Designing a minibinder for a LytR/AlgR family response regulator

A surface that mixes positive charges with small nonpolar patches poses a double problem: a binder must cover the patches closely without burying any charge that lacks a partner. Such a surface was the site here, on a LytR/AlgR family response regulator transcription factor from Hymenobacter, possibly a single domain of it.

Target sequence: MPLTDILWLEAYGNYVKVHTATGRLVVTDTLRRLLANELPAPAFLRVHKSYVVPLQQVERMEGNQLTVRGGQVLPLGAAFRQDFLRHWPGTAG

Starting binder, 89 residues: NYYEEAADYNGEEMVDFTDNLIDLAKSGKISREELYLGLAAVIAFAIKVFSEKNKKLARKMAKTLRKLKDMSFPELLATLLKVYDILFN

Computed backbone of the complex, before any changes:
């Protein structure tokens, strides 16, 4: 599966749910390991204890919430906000 | 040492540090003093996170930091879980 298909990743117990444009994959893994080994920084960033997003899929930020392609709204945690703002270009045009 | 290294962490590094600290505390693998030092590092990080955007919360965190030395192990763990939720949820 190409990395460009990923919309967001979600930690769920001992699993990671990989939400893609064509469906959802479930793998036995952690967000930490995936970010260290499979998901290139800074293209993928942790935005919450439970969520990782590809920056190119983030359509807008409103307060402490991010909207990704397809309409999903995800929380942006306080600890992750500075790093996200440093890397996310905003409404690049 | 371990806690001095945490002073320079970003959010991703700090959530991993804090997850491990919680696991060790719940499993009985660390002393009260080790939990205290780890929690102090987490609260210092929280103060940095909130210092510009939520000064009231940053001051509350500073007050909490000063009280840690008098807390029992269960009180330290409860405090750690509350700060974790504020920072990472």
């Amino acid at each position: 599966m190409p990395l460009t298909d990923i919309l967001w990743l979600e930690a769920y117990g001992n699993y990671v749910k990989v939400h893609t444009a064509t469906g959802r994959l479930v793998v036995t893994d952690t967000l930490r390991r995936l970010l260290a080994n499979e998901l290139p920084a800074p293209a993928f960033l942790r935005v919450h204890k439970s969520y990782v997003v590809p920056l190119q899929q983030v359509e807008r930020m409103e307060g402490n919430q991010l909207t990704v392609r397809g309409g999903q709204v995800l929380p942006l945690g306080a600890a992750f906000r500075q790093d996200f703002l440093r890397h996310w270009p905003g409404t690049a045009g | 040492n371990y806690y001095e290294e945490a002073a320079d962490y970003n959010g991703e590094e700090m959530v991993d540090f804090t997850d491990n600290l919680i696991d060790l505390a719940k499993s009985g693998k660390i002393s009260r003093e080790e939990l205290y030092l780890g929690l102090a590092a987490v609260i210092a990080f929280a103060i940095k996170v909130f210092s510009e955007k939520n000064k009231k919360l940053a001051r509350k965190m500073a007050k909490t930091l000063r009280k840690l030395k008098d807390m029992s192990f269960p009180e330290l763990l409860a405090t750690l879980l509350k700060v974790y939720d504020i920072l990472f949820n």

At the start, the binder's second helix lay against target Arg32, Leu35 and Phe80, and its third against target Ala78 and Ala79. Its fifth helix and terminal residue reached those alanines and Phe80, along with target His48 and Lys49.

Every structure and outcome below was computed, and none was measured in an experiment. Each variant was made by mutating the best binder so far, called the reference, and was compared with it.

1. With glutamate 12 to lysine, predicted binding came out far weaker than for the reference. Glu12, in the second helix, had rested against target Leu35, whereas the variant could not be placed reliably on the target. Charge reversal near a basic surface may have been responsible, but one lysine could not establish a rule about positive charge.

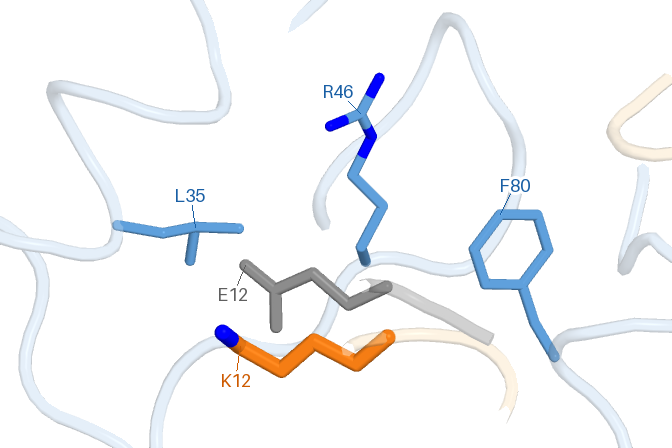
Glutamate 12 to lysine beside target Leu35, Arg46 and Phe80, with the old side chain gray, the new one orange and target residues blue. The close-ups each come from a single predicted structure, whose polar contacts are dashed; the text follows the consensus of the predictions, so the two can differ.

2. The valine 15 to tyrosine variant's affinity was estimated to be higher than that of the reference. Val15, in the second helix, had touched only target Phe80. Tyrosine also reached target Arg46 and Lys49, and binder Glu12 gained a salt bridge to Arg46. An aromatic ring can lie against both another ring and the long stems of basic side chains, which probably suited this spot. The variant became the reference.

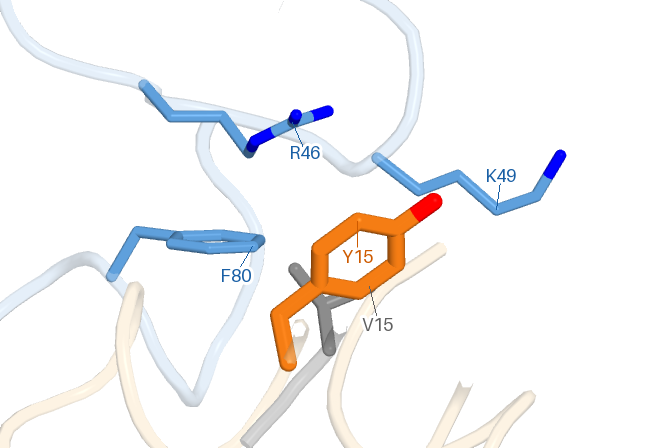
Valine 15 to tyrosine, with target Arg46, Lys49 and Phe80.

3. Once leucine 87 to isoleucine was present, the binder's predicted hold loosened greatly. Leu87, in the fifth helix, had touched target Ala79 and made backbone hydrogen bonds with target Ala78 and Ala79. The variant had no dependable bound structure. Isoleucine branches closer to the backbone, which may have disturbed that close approach of the main chains.

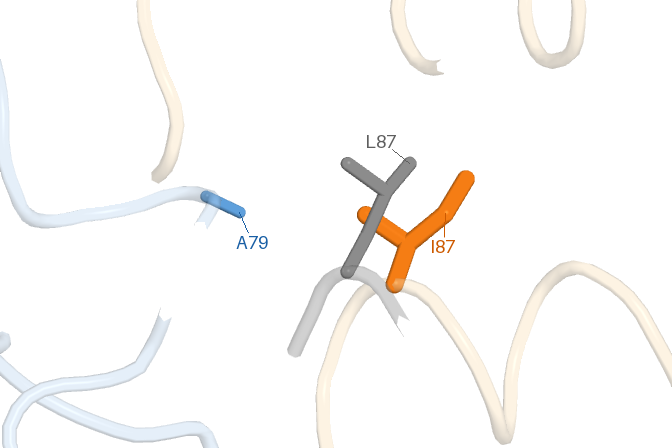
Leucine 87 to isoleucine, next to target Ala79.

4. When it came to asparagine 20 to aspartate, phenylalanine 45 to tyrosine and lysine 53 to glutamine, modelled binding got better. Position 20, previously without a lasting contact, formed a salt bridge with target Arg32. In the third helix, Gln53 removed a positive charge near target Arg81 and lay against target Ala78, hydrogen bonding to its backbone. Tyr45 only grazed target Ala79, which Phe45 had contacted, but binder Val49 now reached it, and binder Glu12 met target Leu35. Better charge matching was a plausible cause, although no mutation could be credited alone. All three were carried forward.

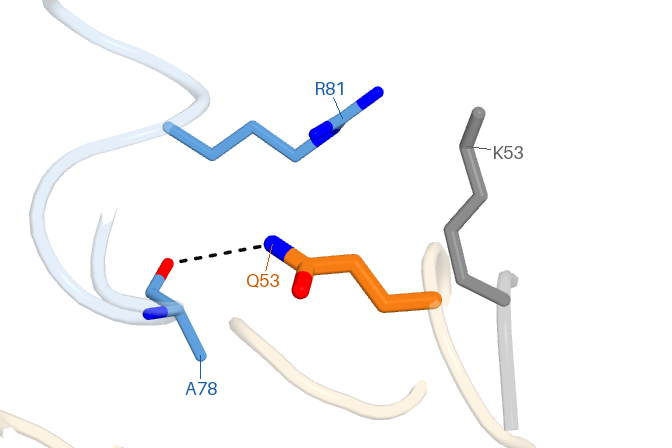
Lysine 53 to glutamine, with target Ala78 and Arg81.

5. When the binder took on aspartate 20 to asparagine, tyrosine 45 to phenylalanine and glutamine 53 to phenylalanine, its predicted engagement was severely impaired. Phe45 regained target Ala79 and Phe53 leaned on target Arg81, but the bridge to target Arg32 and the hydrogen bond to target Ala78 disappeared. Binder Glu12, Val49 and Asn89 also lost interactions. The new ring contacts apparently could not repay these losses.

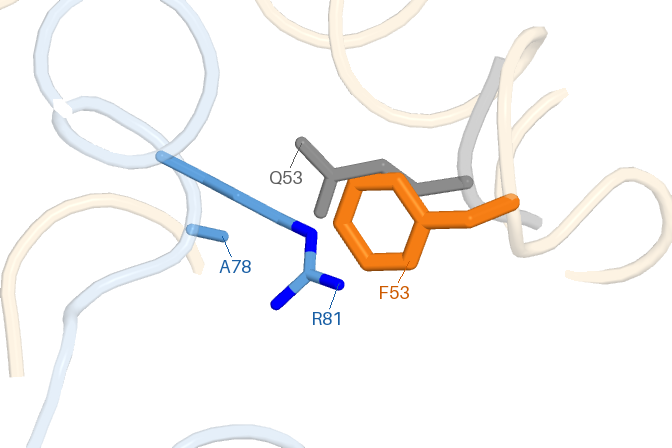
Glutamine 53 to phenylalanine, with target Ala78 and Arg81.

6. With aspartate 20 to tyrosine, leucine 87 to phenylalanine and phenylalanine 88 to leucine, computed binding came out much weaker, and no trustworthy complex emerged. The mutations removed a partner of target Arg32 and reshaped both fifth-helix residues that bonded to the target's backbone. Phe88 had bonded to target Lys49 while covering target Ala79 and Phe80. The blame could not be divided.

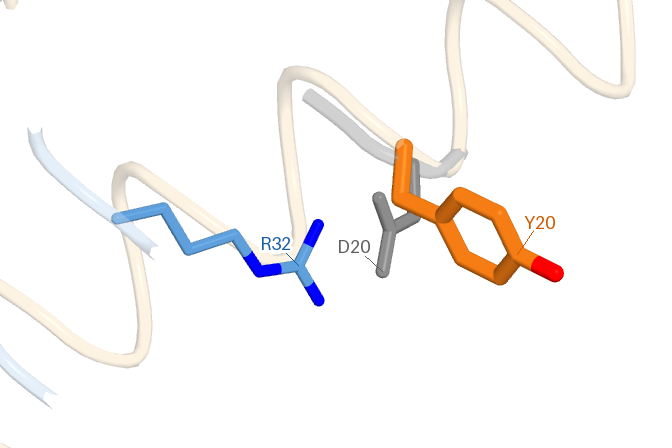
Aspartate 20 to tyrosine near target Arg32, with the variant laid onto the earlier design's pose.

7. For aspartate 20 to asparagine, isoleucine 86 to phenylalanine and phenylalanine 88 to asparagine, affinity was estimated to be far below that of the reference. The binding arrangement became uncertain. Ile86 had only brushed target Ala78, so losing the charge facing target Arg32 and the ring covering target Ala79 and Phe80 seemed the likelier causes.

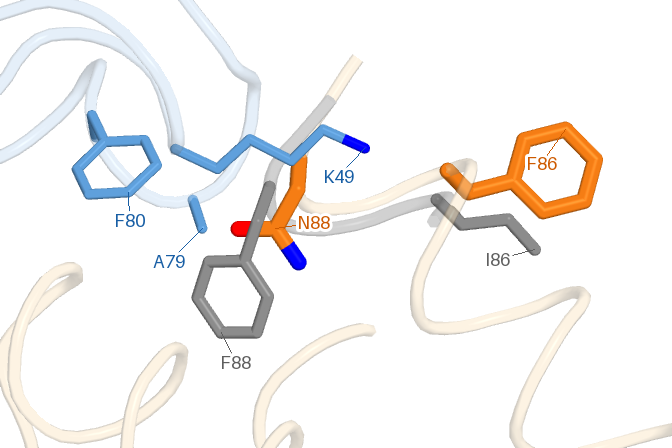
Phenylalanine 88 to asparagine and isoleucine 86 to phenylalanine, with target Lys49, Ala79 and Phe80.

8. With aspartate 8 to asparagine present, the predicted hold stayed about the same. Neither side chain at this first-helix position engaged the target persistently. Binder Glu12 slipped from target Leu35 and binder Val49 from target Ala79, suggesting that those contacts were dispensable here. The reference was unchanged.

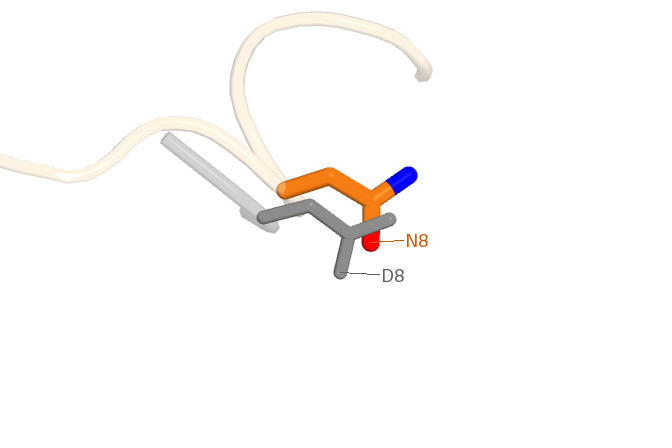
Aspartate 8 to asparagine, with no target residue close enough to be drawn.

9. As for asparagine 10 to histidine, tyrosine 15 to phenylalanine and aspartate 20 to glutamate, modelled binding got much worse. Loop position 10 stayed out of contact, and Phe15 kept tyrosine's partners, target Arg46, Lys49 and Phe80. Glu20, however, did not bridge to target Arg32 despite keeping the charge. Side-chain length may have mattered there, though the missing tyrosine hydroxyl or the histidine could also have contributed.

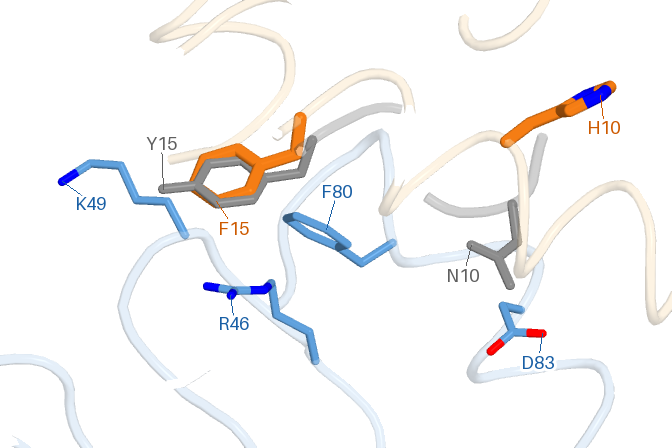
Tyrosine 15 to phenylalanine and asparagine 10 to histidine, with target Arg46, Lys49, Phe80 and Asp83.

10. When the binder took on isoleucine 86 to leucine, its predicted engagement was enhanced. Both residues merely skimmed target Ala78, so local contacts did not explain the gain. Farther away, binder Asp19 acquired a salt bridge to target Arg32, while binder Glu12 left target Leu35. Leucine favors helices more than isoleucine does and may have steadied the fifth helix. This variant became the reference.

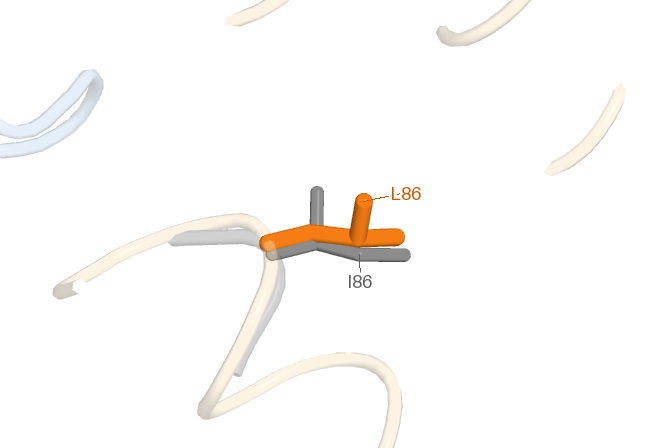
Isoleucine 86 to leucine, with no target residue near enough to be drawn.

11. With tyrosine 9 to aspartate, tyrosine 15 to asparagine and threonine 18 to serine, predicted binding came out far weaker, with no reliable placement of the binder. Positions 9 and 18 had made no lasting target contacts. Suspicion therefore fell on Asn15, probably too small to span target Arg46, Lys49 and Phe80, although the other mutations might have affected the fold.

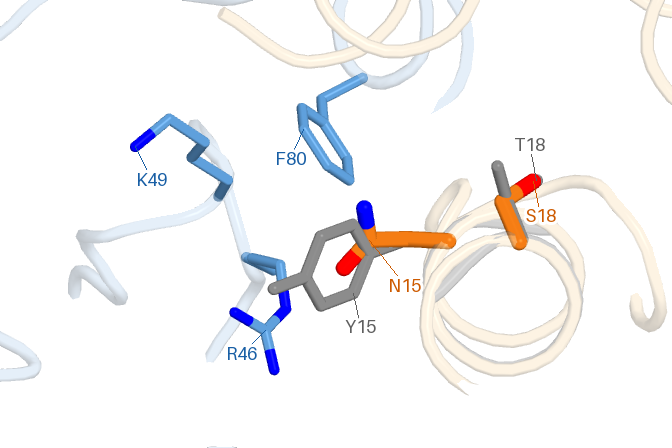
Tyrosine 15 to asparagine and threonine 18 to serine near target Arg46, Lys49 and Phe80, with the variant laid onto the earlier design's pose.

12. The variant combining glutamate 12 to methionine, tyrosine 15 to arginine and phenylalanine 88 to histidine had a far lower estimated affinity. Its position on the target was unresolved. It gave up the salt bridge to target Arg46 and changed both rings that met target Phe80. Arg15 also put a positive charge where target Arg46 and Lys49 might repel it.

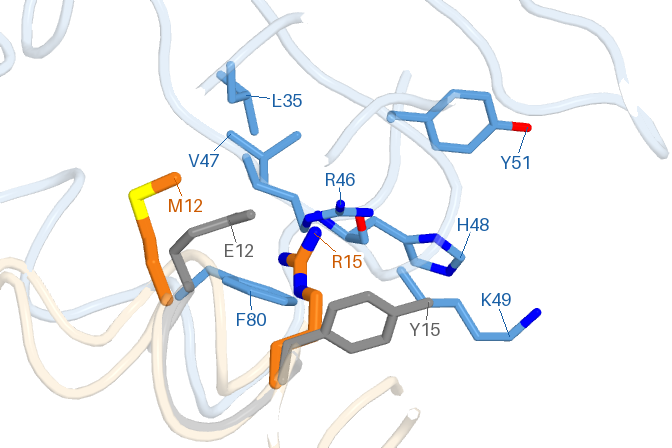
Glutamate 12 to methionine and tyrosine 15 to arginine, laid onto the earlier design's pose, amid target residues including Leu35, Arg46, Lys49 and Phe80.

13. Once phenylalanine 88 to leucine was present alone, the modelled hold loosened sharply. Leucine kept the backbone hydrogen bond with target Lys49 and the contact with target Phe80, but missed target Ala79. Binder Tyr15 also lost Phe80, and binder Asp16 and Asp19 lost polar links to target Arg32. The larger, flat ring had apparently helped seat the second helix as well as its own.

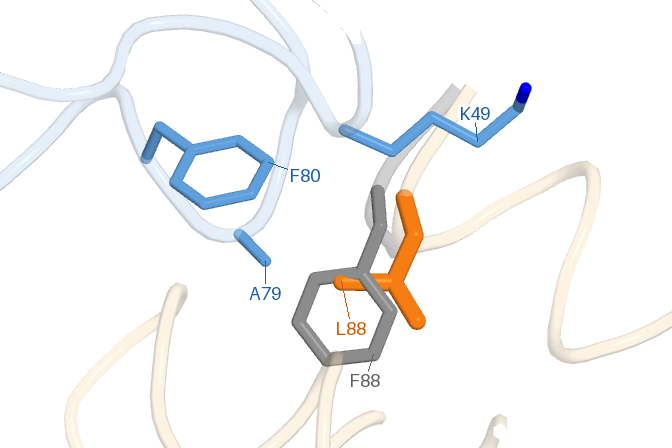
Phenylalanine 88 to leucine, with target Lys49, Ala79 and Phe80.

14. When it came to glutamate 12 to serine, aspartate 20 to leucine and phenylalanine 50 to tyrosine, predicted binding got much worse. Ser12 still touched target Arg46 but could form no salt bridge, and Leu20 let go of target Arg32. Tyr50, in the third helix, remained against target Ala78. Binder Tyr15, Asp16 and Asp19 lost interactions too. Removing two acids opposite arginines was a plausible cause.

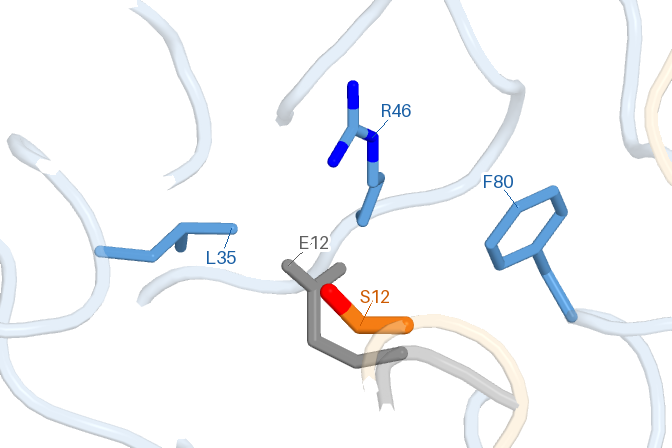
Glutamate 12 to serine, with target Leu35, Arg46 and Phe80.

15. When the binder took on glycine 11 to leucine, its computed engagement was greatly impaired. Glycine, early in the second helix, had only grazed target Ala79 and Phe80, and leucine pressed against both. Meanwhile binder Glu12 lost its nonpolar contact with target Arg46, binder Tyr15 left Phe80, and binder Asp16 lost a backbone hydrogen bond involving target Arg32. The added bulk probably wedged the helix away.

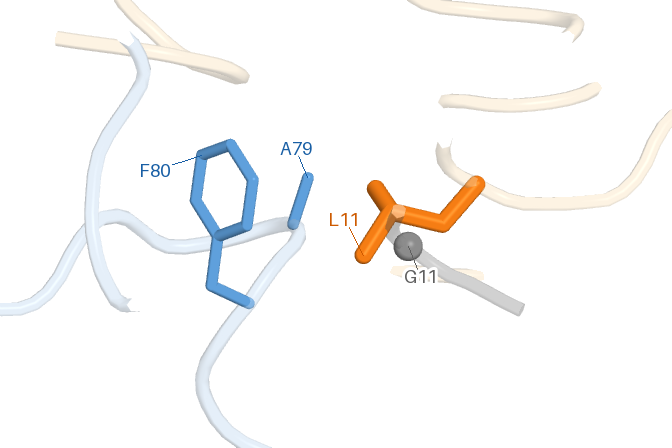
Glycine 11 to leucine, with target Ala79 and Phe80.

16. With glutamate 12 to leucine, phenylalanine 50 to tyrosine and phenylalanine 88 to histidine, predicted binding came out much weaker. No credible bound structure remained. Leu12 could not pair with the charge of target Arg46, and the rings facing target Ala78, Ala79 and Phe80 became more polar. Histidine's poorer fit to a nonpolar patch may have contributed, but was not tested alone.

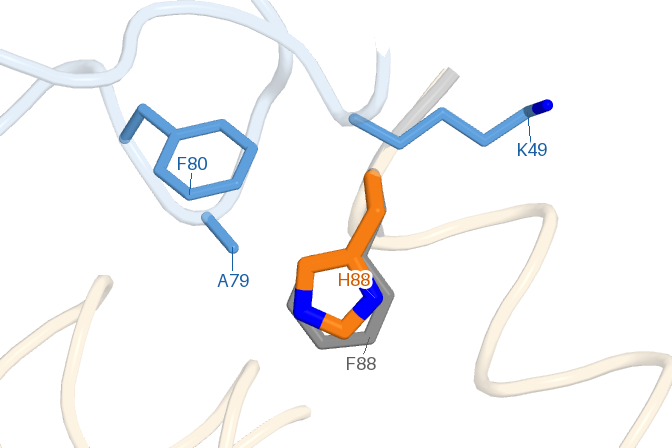
Phenylalanine 88 to histidine, with target Lys49, Ala79 and Phe80.

17. For tyrosine 15 to leucine, phenylalanine 50 to arginine and tyrosine 84 to histidine, affinity was estimated to be far lower. Leu15 kept target Lys49 and Phe80 but fell short of target Arg46. Arg50 scarcely reached target Ala78, and His84, in the fifth helix, scarcely reached target Lys49, where the former rings had lain snugly. Binder Asp19, Val49 and Gln53 also lost contacts, consistent with a generally looser fit.

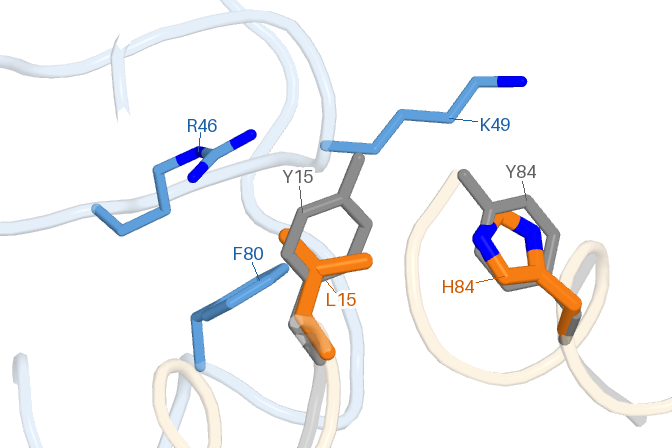
Tyrosine 15 to leucine and tyrosine 84 to histidine, with target Arg46, Lys49 and Phe80.

18. Once glutamate 12 to arginine, isoleucine 43 to threonine and phenylalanine 73 to serine were present, the predicted hold tightened. Position 12 traded target Arg46 for target Leu35, lying against it and hydrogen bonding to its backbone. Positions 43 and 73 stayed off the target, while binder Asp16 lost its backbone hydrogen bond and binder Asp19 its salt bridge with target Arg32. Arginine's reach and hydrogen bond donors may have offered what lysine had not, but the background differed and the mutation was not isolated. All three entered the reference.

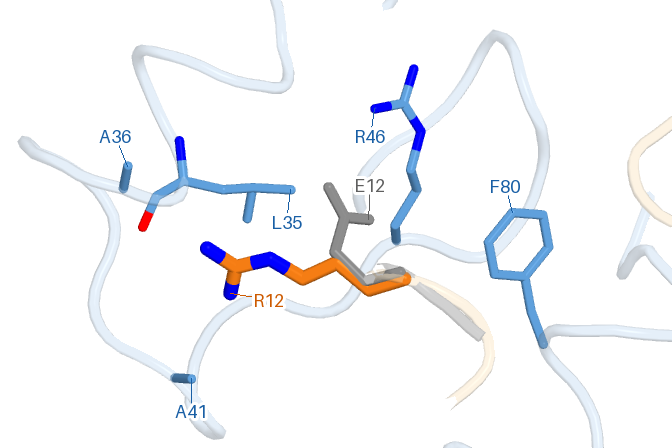
Glutamate 12 to arginine, with target Leu35, Ala36, Ala41, Arg46 and Phe80.

19. When it came to tyrosine 15 to glutamate, modelled binding got much worse. Glutamate formed a salt bridge with target Arg46 and still touched target Phe80, but lost the ring's close fit against target Arg46 and Lys49. A matching charge apparently could not replace that broad surface.

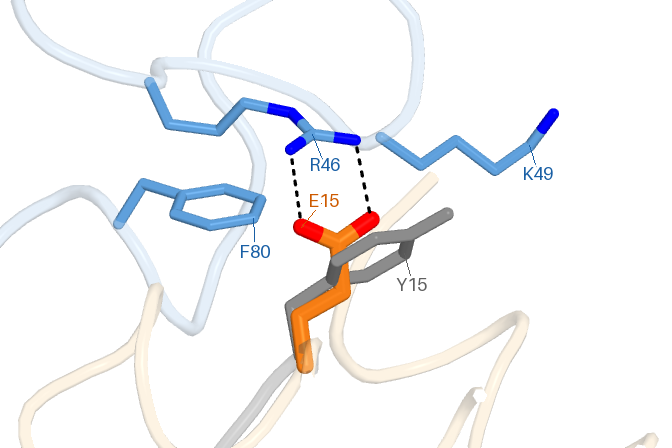
Tyrosine 15 to glutamate, with target Arg46, Lys49 and Phe80.

The best design was variant 18, which had a confidently modelled interface and was predicted to bind far better than the start. It accumulated Arg12, Tyr15, Asp20, Thr43, Tyr45, Gln53, Ser73 and Leu86.

Final binder: NYYEEAADYNGREMYDFTDDLIDLAKSGKISREELYLGLAAVTAYAIKVFSEQNKKLARKMAKTLRKLKDMSSPELLATLLKVYDLLFN

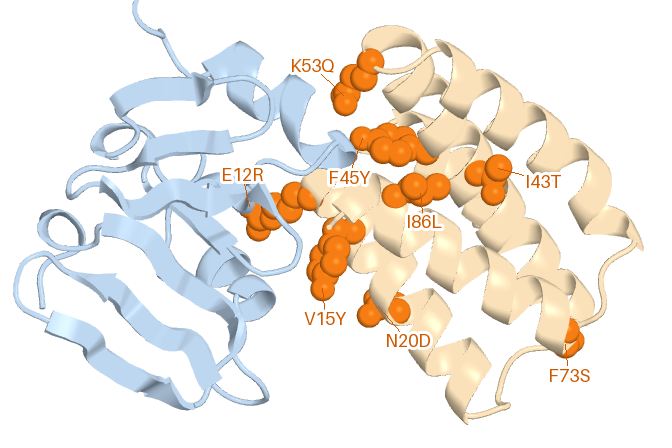
The final complex, with the target pale blue, the binder pale orange and side chains that differ from the start shown as orange spheres.

The predictions favored a binder that met target Phe80 with two rings: Tyr15, extending to target Arg46 and Lys49, and Phe88, extending to target Ala79. Single mutations also supported glycine at binder position 11, where bulk was costly, and leucine over isoleucine at 86 and 87. Binder Leu87 and Phe88 supplied backbone hydrogen bonds, while binder Tyr84 and Asn89 completed the contacts around target His48 and Lys49.

Other preferences rested on combined mutations or on the final model. Target Arg32 was best met by short acids, binder Asp16 and Asp20. Target Ala78 and Ala79 suited nonpolar Val49 and Phe50, with neutral Gln53 bonding to the target backbone beside Arg81. Binder position 12 accommodated either glutamate facing target Arg46 or, in the best design, arginine reaching target Leu35.

The predictions argued against crowding position 11, branching near the backbone at 87, giving up the rings at 15 and 88, and, less certainly, replacing Asp20. They favored charges placed where they could reach a partner, provided the close aromatic fit around target Phe80 was kept.